A binder for this site has to cover a small nonpolar patch on the target's helices while satisfying the acidic and amide side chains around it. The target is a CRISPR-associated protein of the SAG0897 family from Fructobacillus, and the binder is a helical minibinder of 65 residues.

Target sequence: MNLGQISLETVGTIQIEEGLNLITMADPNLYGRTVYAIQNGINDKVVYSENNRPETLSKRGLFIGDPVSGTDVRTHYSKFIDGILTKNISEEGLDKLFHINMQVQSILAEEIIDSNLPLKIEGEWQLEKLLKSQNISVERANTQSIFGKIEDVVHVMGMLDESRYLLVTNLTLYCDMSELNQLHQCLLAEGINLISLNLSQENPIFGETFKTSYIDHDFVLF

Starting binder: GLTEEEQDNLLFLAAYAAIKKALQAFFKANPHFTKQQQRKILRPYGRALLPAHRAYVRAKRAAKQ

A model of the two together, with the target as the first chain:
Amino acid sequence: MNLGQISLETVGTIQIEEGLNLITMADPNLYGRTVYAIQNGINDKVVYSENNRPETLSKRGLFIGDPVSGTDVRTHYSKFIDGILTKNISEEGLDKLFHINMQVQSILAEEIIDSNLPLKIEGEWQLEKLLKSQNISVERANTQSIFGKIEDVVHVMGMLDESRYLLVTNLTLYCDMSELNQLHQCLLAEGINLISLNLSQENPIFGETFKTSYIDHDFVLF
Amino acid sequence: GLTEEEQDNLLFLAAYAAIKKALQAFFKANPHFTKQQQRKILRPYGRALLPAHRAYVRAKRAAKQ
């Protein structure tokens, strides 16, 4: 089912479908410019549209970049987790965390006094900031593969009823055909859609069960 | 032809499409549902189908050993 389209200057228009979408580019400069434009919300050479309306892909999707990077994946993923924990935390749990925060501030106030520095604590209690500092992540069930890492993200996005695309780079470097088919199944089951931008001198054959697009060195779209 | 893995993948896709088709009349009768609400209704069926399918594939492969 067509969800929208990406138009690339000098190349053409790529249809985006439900589940897994692989966009592979042979030219490193096209790849670099495309990833940069999507990441930074630059719409002059990369245009996404849905229901005949242009949208900024960096807002319409959650950009996590290369899934091997723990910092980028964890940062974006932790934001979703912190939001759900903040929303669902029990009244008892909130009260306990508040009292712990008061103890932390008391300790810091004593250290400030002992330092003889002209410092003061101005921050208000904010549960979200506390949760962010803990770097809470999804526990992976029995896998350390990039495929498993992405499946875990897709599951959480489904739990959060996320409507944005999952935007990644270089997925085809880490996942074989079997893993890509399983990921497509997971995306469909969770109602999540993924776009991976890949750099490859070759156009690998993935079959016809999910959407693939290849842009060669001459900027010809297949 | 198709490899066994390709056949298993196509089986999943066909089962998922059948679920969507079965719900089609319900969504037509309830045109006030947003796309988000339709996804919420569909998601439990997809979440039930996926582990059942994966268990089937595991059992089938174990029987061949």
């Amino acid at each position: 089912m067509n969800l929208g389209q990406i138009s690339l200057e000098t190349v053409g228009t790529i249809q985006i479908e439900e589940g897994l979408n692989l966009i592979t580019m042979a030219d490193p400069n096209l790849y670099g410019r495309t990833v940069y434009a999507i990441q930074n919300g630059i719409n002059d050479k990369v245009v996404y549209s849905e229901n005949n309306r242009p949208e900024t892909l960096s807002k319409r999707g959650l950009f996590i970049g290369d899934p091997v990077s723990g910092t980028d994946v964890r940062t974006h993923y932790s934001k979703f987790i912190d939001g759900i924990l903040t929303k669902n935390i029990s009244e008892e749990g909130l009260d306990k965390l508040f009292h712990i925060n008061m103890q932390v501030q008391s300790i810091l106030a004593e250290e400030i006094i002992d330092s003889n520095l002209p410092l003061k604590i101005e921050g208000e209690w904010q549960l979200e900031k506390l949760l962010k500092s803990q770097n809470i992540s999804v526990e992976r069930a029995n896998t350390q593969s990039i495929f498993g890492k992405i499946e875990d993200v897709v599951h959480v996005m489904g739990m959060l009823d996320e409507s944005r695309y999952l935007l990644v780079t270089n997925l085809t470097l880490y996942c074989d055909m079997s893993e890509l088919n399983q990921l497509h199944q997971c995306l469909l089951a969770e109602g999540i859609n993924l776009i991976s931008l890949n750099l490859s001198q070759e156009n690998p054959i993935f079959g016809e069960t999910f959407k693939t697009s290849y842009i060669d060195h001459d900027f010809v779209l297949f | 032809g198709l490899t066994e893995e390709e056949q298993d993948n196509l089986l999943f896709l066909a089962a998922y499409a059948a679920i969507k088709k079965a719900l089609q009349a319900f969504f037509k009768a309830n045109p006030h549902f947003t796309k988000q609400q339709q996804r919420k209704i569909l998601r439990p069926y997809g979440r039930a189908l996926l582990p059942a399918h994966r268990a089937y594939v595991r059992a089938k492969r174990a029987a061949k050993q």

All structures and shifts in binding here come from a model's prediction of each variant's interface, not from measurement. Residues belong to the binder unless marked as the target's. Each candidate is built from and compared with the incumbent, the best design so far.

## Candidate 1

Q: What do F12P and L50V do to the starting design?

A: Computed binding drops sharply. In the incumbent, Phe12 rests against target Gln185, and Leu50 against target Cys186 and Ala189. The variant cannot be placed reliably. Proline may distort helix 1 and valine may be too short, but their effects are inseparable here.

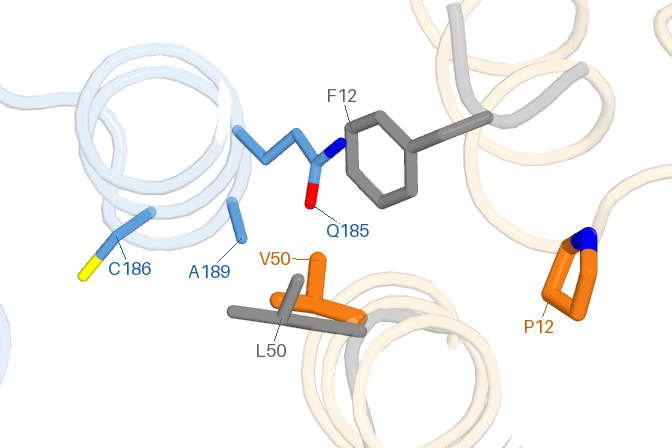
F12P and L50V are overlaid on the incumbent's pose near target Gln185, Cys186 and Ala189, with old side chains gray, new ones orange and target residues blue. In every panel, a dashed line is a polar contact in that particular model; the text counts only contacts that most of the models share.

## Candidate 2

Q: How do K20A, R39M and L50K fare?

A: They underperform badly in silico, leaving the binder's position uncertain. Alanine cannot keep Lys20's salt bridge to target Glu18, and Lys50 would bring charge to a nonpolar patch. Arg39 has only glancing contacts to lose.

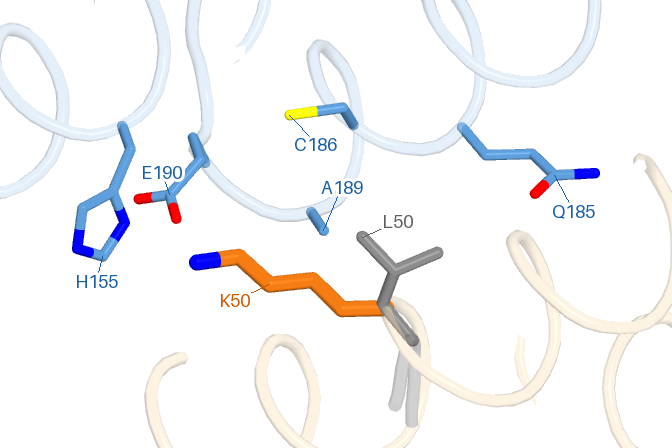
L50K is overlaid on the incumbent's pose near target Cys186, Ala189 and Glu190.

## Candidate 3

Q: What about R47E with L50F?

A: The modelled interface deteriorates severely, and no dependable arrangement emerges. Arg47 bonds to target Glu190 and the backbone of target Gly158. Glutamate may be repelled there, while phenylalanine may crowd Leu50's site.

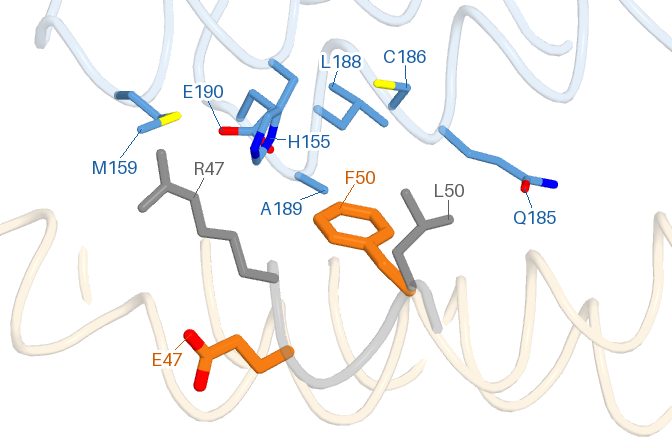
R47E and L50F are overlaid on the incumbent's pose near target Cys186, Ala189 and Glu190.

## Candidate 4

Q: What follows from K35E and K64S?

A: Computed binding goes up, and both changes are kept. The contacts do not explain why: Lys35 grazes target Asn51, Glu35 sits near the like-charged target Glu50, and position 64 makes no lasting contact either way.

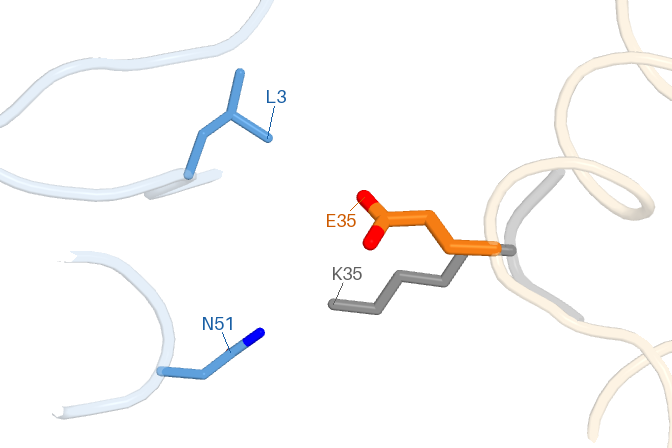
K35E is shown with target Leu3 and Asn51.

## Candidate 5

Q: How does K20M paired with L50V compare?

A: It underperforms heavily in silico and has no trustworthy placement. Methionine lacks the charge to pair with target Glu18, and valine probably covers less of target Cys186 and Ala189. Either could be responsible.

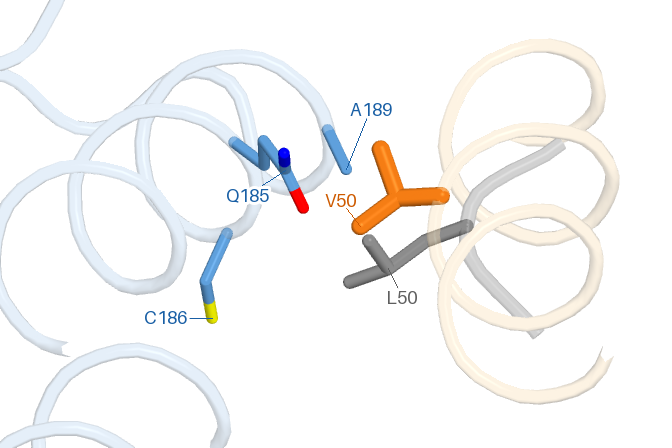
L50V is overlaid on the incumbent's pose near target Gln185, Cys186 and Ala189.

## Candidate 6

Q: What happens with K21R, K40F and P51R?

A: This candidate outperforms the incumbent in silico and replaces it. Lys40's salt bridge to target Asp161 disappears, and none of the new side chains steadily touches the target. Removing a proline may stabilize helix 2, though that is untested alone.

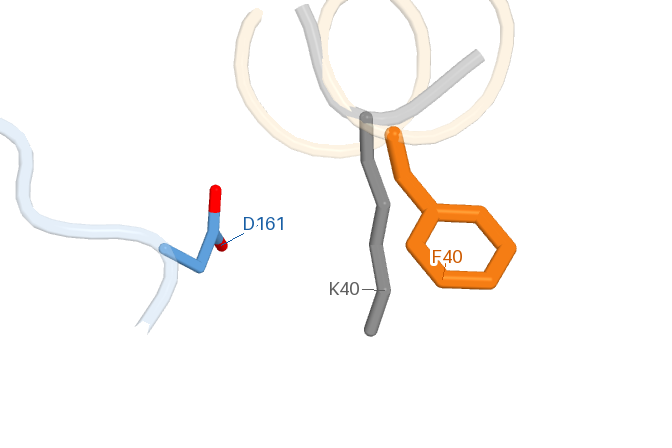
K40F is shown with target Asp161.

## Candidate 7

Q: Where do P44K and A55E lead?

A: The modelled interface improves, so both carry forward. Neither position holds the target before or after. Elsewhere, Arg43 gains a hydrogen bond to the backbone of target Gly158, while Gln36 loses one to target Asp161. Replacing another proline may let helix 2 settle differently.

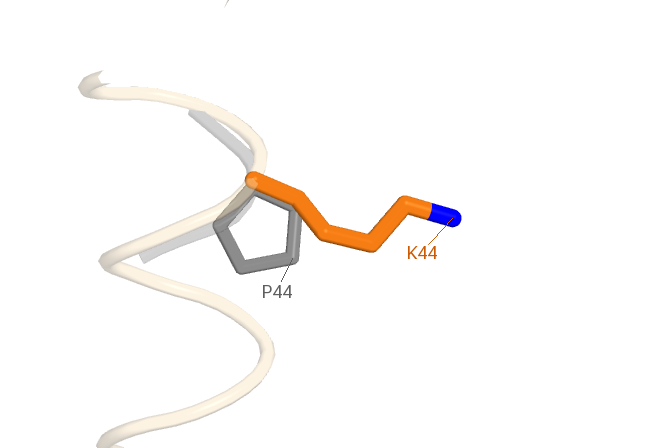
P44K is shown with no target residue close enough to draw.

## Candidate 8

Q: What is the effect of N9T, Y16Q and R39E?

A: Computed binding falls steeply, with no reliable new contacts to read. In the incumbent, Asn9 hydrogen-bonds to target Gln185, Tyr16 leans on target Leu188 and bonds to its backbone, and Arg39 now pairs with target Asp161. Losing tyrosine's reach and reversing that charge are plausible causes.

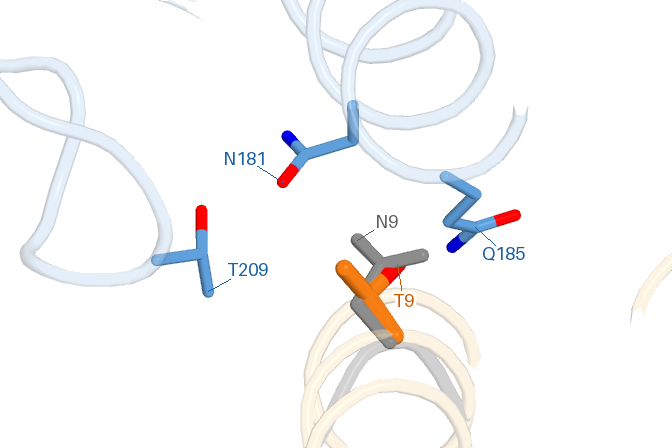
N9T is overlaid on the incumbent's pose near target Asn181, Gln185 and Thr209.

## Candidate 9

Q: How do N9M, L13D and K20H play out?

A: The modelled interface deteriorates greatly. Met9 touches target Asn181, Gln185 and Thr209 but lacks Asn9's hydrogen bond. Asp13 only brushes target Thr209, where leucine packs, and His20 lets go of target Glu18. Tyr16's backbone bond to target Leu188 also vanishes, suggesting that helix 1 loosens broadly.

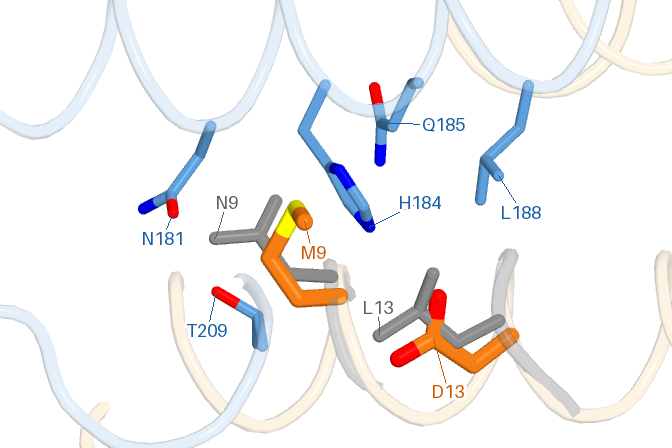
N9M and L13D are shown with target Asn181, Gln185 and Thr209.

## Candidate 10

Q: What comes of L50V with H53N?

A: Computed binding goes down. Leu50 lies against target Gln185, Cys186 and Ala189, whereas the shorter valine scarcely reaches this patch. Arg54 also loses its bond to the backbone of target Gln182. New hydrogen bonds, from Asn53 to target Gln185 and Asn9 to target Thr209, apparently cannot compensate.

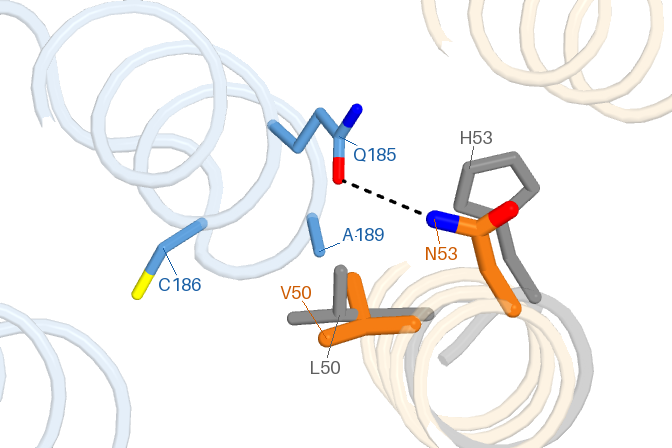
L50V and H53N are shown with target Gln185, Cys186 and Ala189.

## Candidate 11

Q: And L13K together with H53D?

A: The pair underperforms by a wide margin in silico, with no convincing docking. Leu13 sits against target Thr209 and His53 skims target Gln185. Full charges may be poorly accommodated beside these neutral residues.

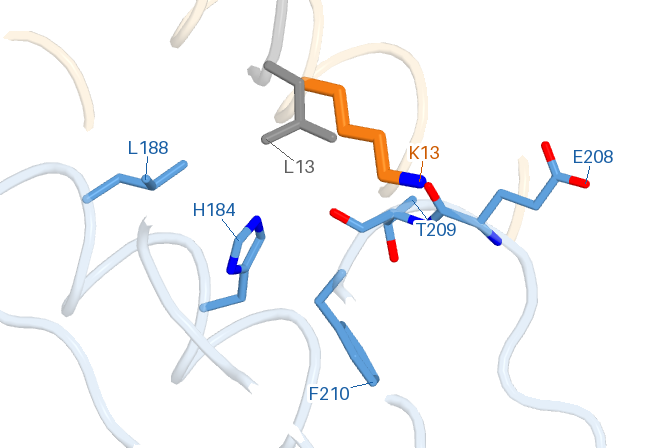
L13K is overlaid on the incumbent's pose near target Leu188, Thr209 and Phe210.

## Candidate 12

Q: What do L50V and R54L produce?

A: A large fall in computed binding. Valine again makes only faint contact, and Leu54 gives up both arginine's salt bridge to target Glu151 and its bond to the backbone of target Gln182. New packing of Leu10 against target Thr209 seems a poor substitute.

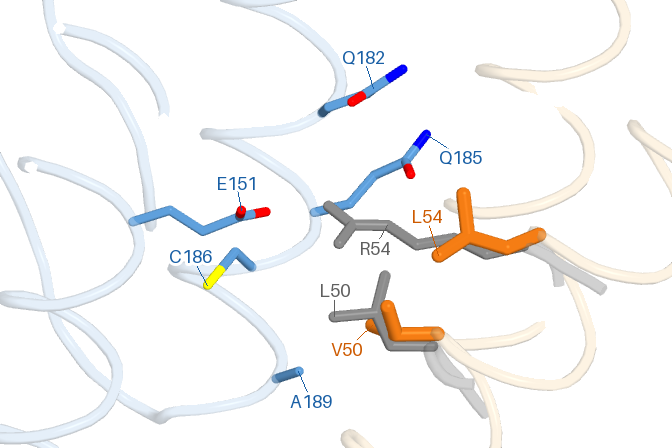
L50V and R54L are shown with target Glu151, Gln182 and Ala189.

## Candidate 13

Q: How does the binder respond to E5L, N9G and K20E?

A: Its modelled interface deteriorates drastically, and its placement becomes unclear. Leucine and glycine cannot reproduce the side-chain hydrogen bonds to target Ser178 and Gln185. Glycine may also weaken helix 1, and Glu20 may repel target Glu18.

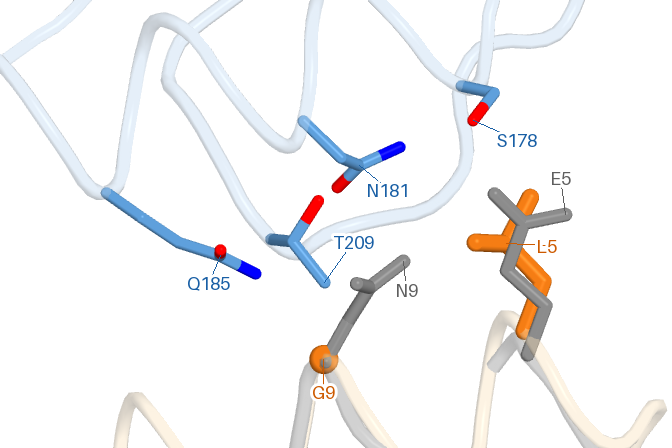
E5L and N9G are overlaid on the incumbent's pose near target Ser178, Asn181 and Gln185.

## Candidate 14

Q: What results from Q36R and S64K?

A: Computed binding is essentially unchanged, and the incumbent stays. Arg36 turns a fleeting contact with target Asp161 into a salt bridge, perhaps redundant because Arg39 and Arg43 already pair with it. Position 64 still has no steady partner.

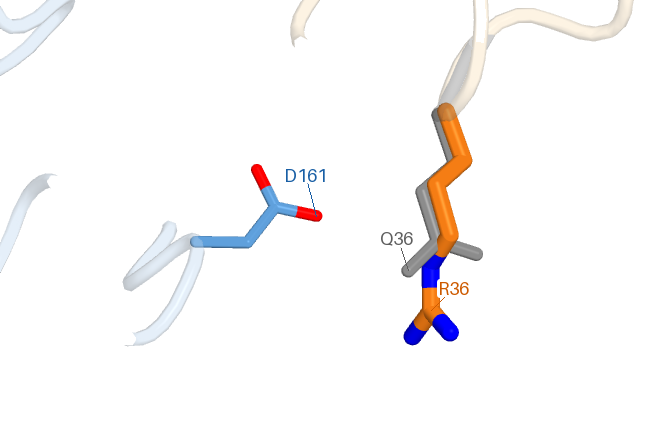
Q36R is shown with target Asp161.

## Candidate 15

Q: How do N9T and R47L compare?

A: They roughly tie with the incumbent in silico and are not adopted. Thr9 hydrogen-bonds to target Asn181 as well as target Gln185. Leu47 lies against target Ala189 and Glu190 without arginine's salt bridge. Glu6, Leu10 and Phe12 gain packing, while Arg43 loses bonds to target Asp161 and Glu190, so gains and losses may cancel.

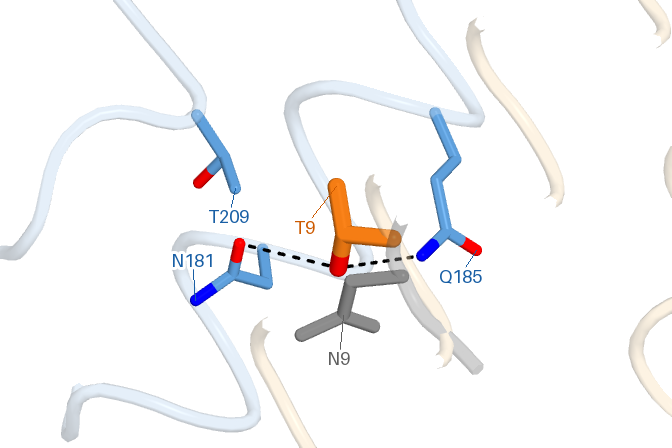
N9T is shown with target Asn181, Gln185 and Thr209.

## Candidate 16

Q: What happens with Q36H and R54S?

A: Computed binding declines. His36 gains packing and a hydrogen bond at target Asp161, but Ser54 reaches neither target Glu151 nor target Gln182, and Leu50 slips off target Gln185. The losses around position 54 probably outweigh the gain.

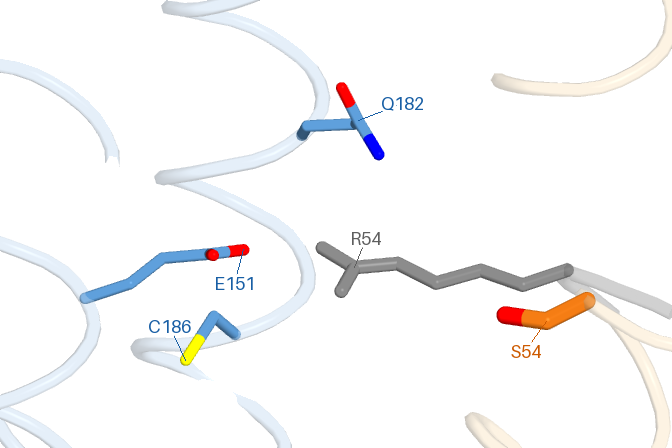
R54S is shown with target Glu151, Gln182 and Cys186.

## The resulting design

Candidate 7 is the best overall and far outperforms the start in silico, with a confidently predicted interface. It carries K21R, K35E, K40F, P44K, P51R, A55E and K64S. None is a main contact, so their benefit is probably indirect.

Final binder: GLTEEEQDNLLFLAAYAAIKRALQAFFKANPHFTEQQQRFILRKYGRALLRAHREYVRAKRAASQ

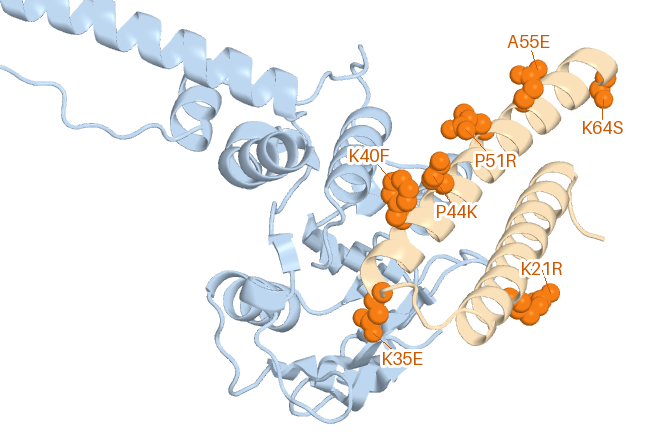
The final complex has the target in pale blue and the binder in pale orange, with side chains that differ from the start as orange spheres.

## What this target wants

On helix 2, the predictions favor leucine at position 50, covering target Gln185, Cys186 and Ala189, with long, positive side chains around it. Arg54 meets target Glu151 and Gln182, Arg39 and Arg43 meet target Asp161, and Arg47 meets target Glu190.

On helix 1, they favor hydrogen bonding from Glu5 and Asn9 to target Ser178 and Gln185, nonpolar packing from Phe12 and Leu13, Tyr16's ring and hydroxyl at target Leu188, and Lys20's charge opposite target Glu18. Thr9 and Leu47 are tolerated together, and extra bonds from position 36 to target Asp161 bring no evident predicted benefit.

Because changes always come in groups, single-position lessons remain inferences. With that caution, the predictions favor avoiding prolines within the contacting helices, charge at positions 13 and 50, acids facing the target's acids, and replacement of Lys20, Leu50 or Arg54.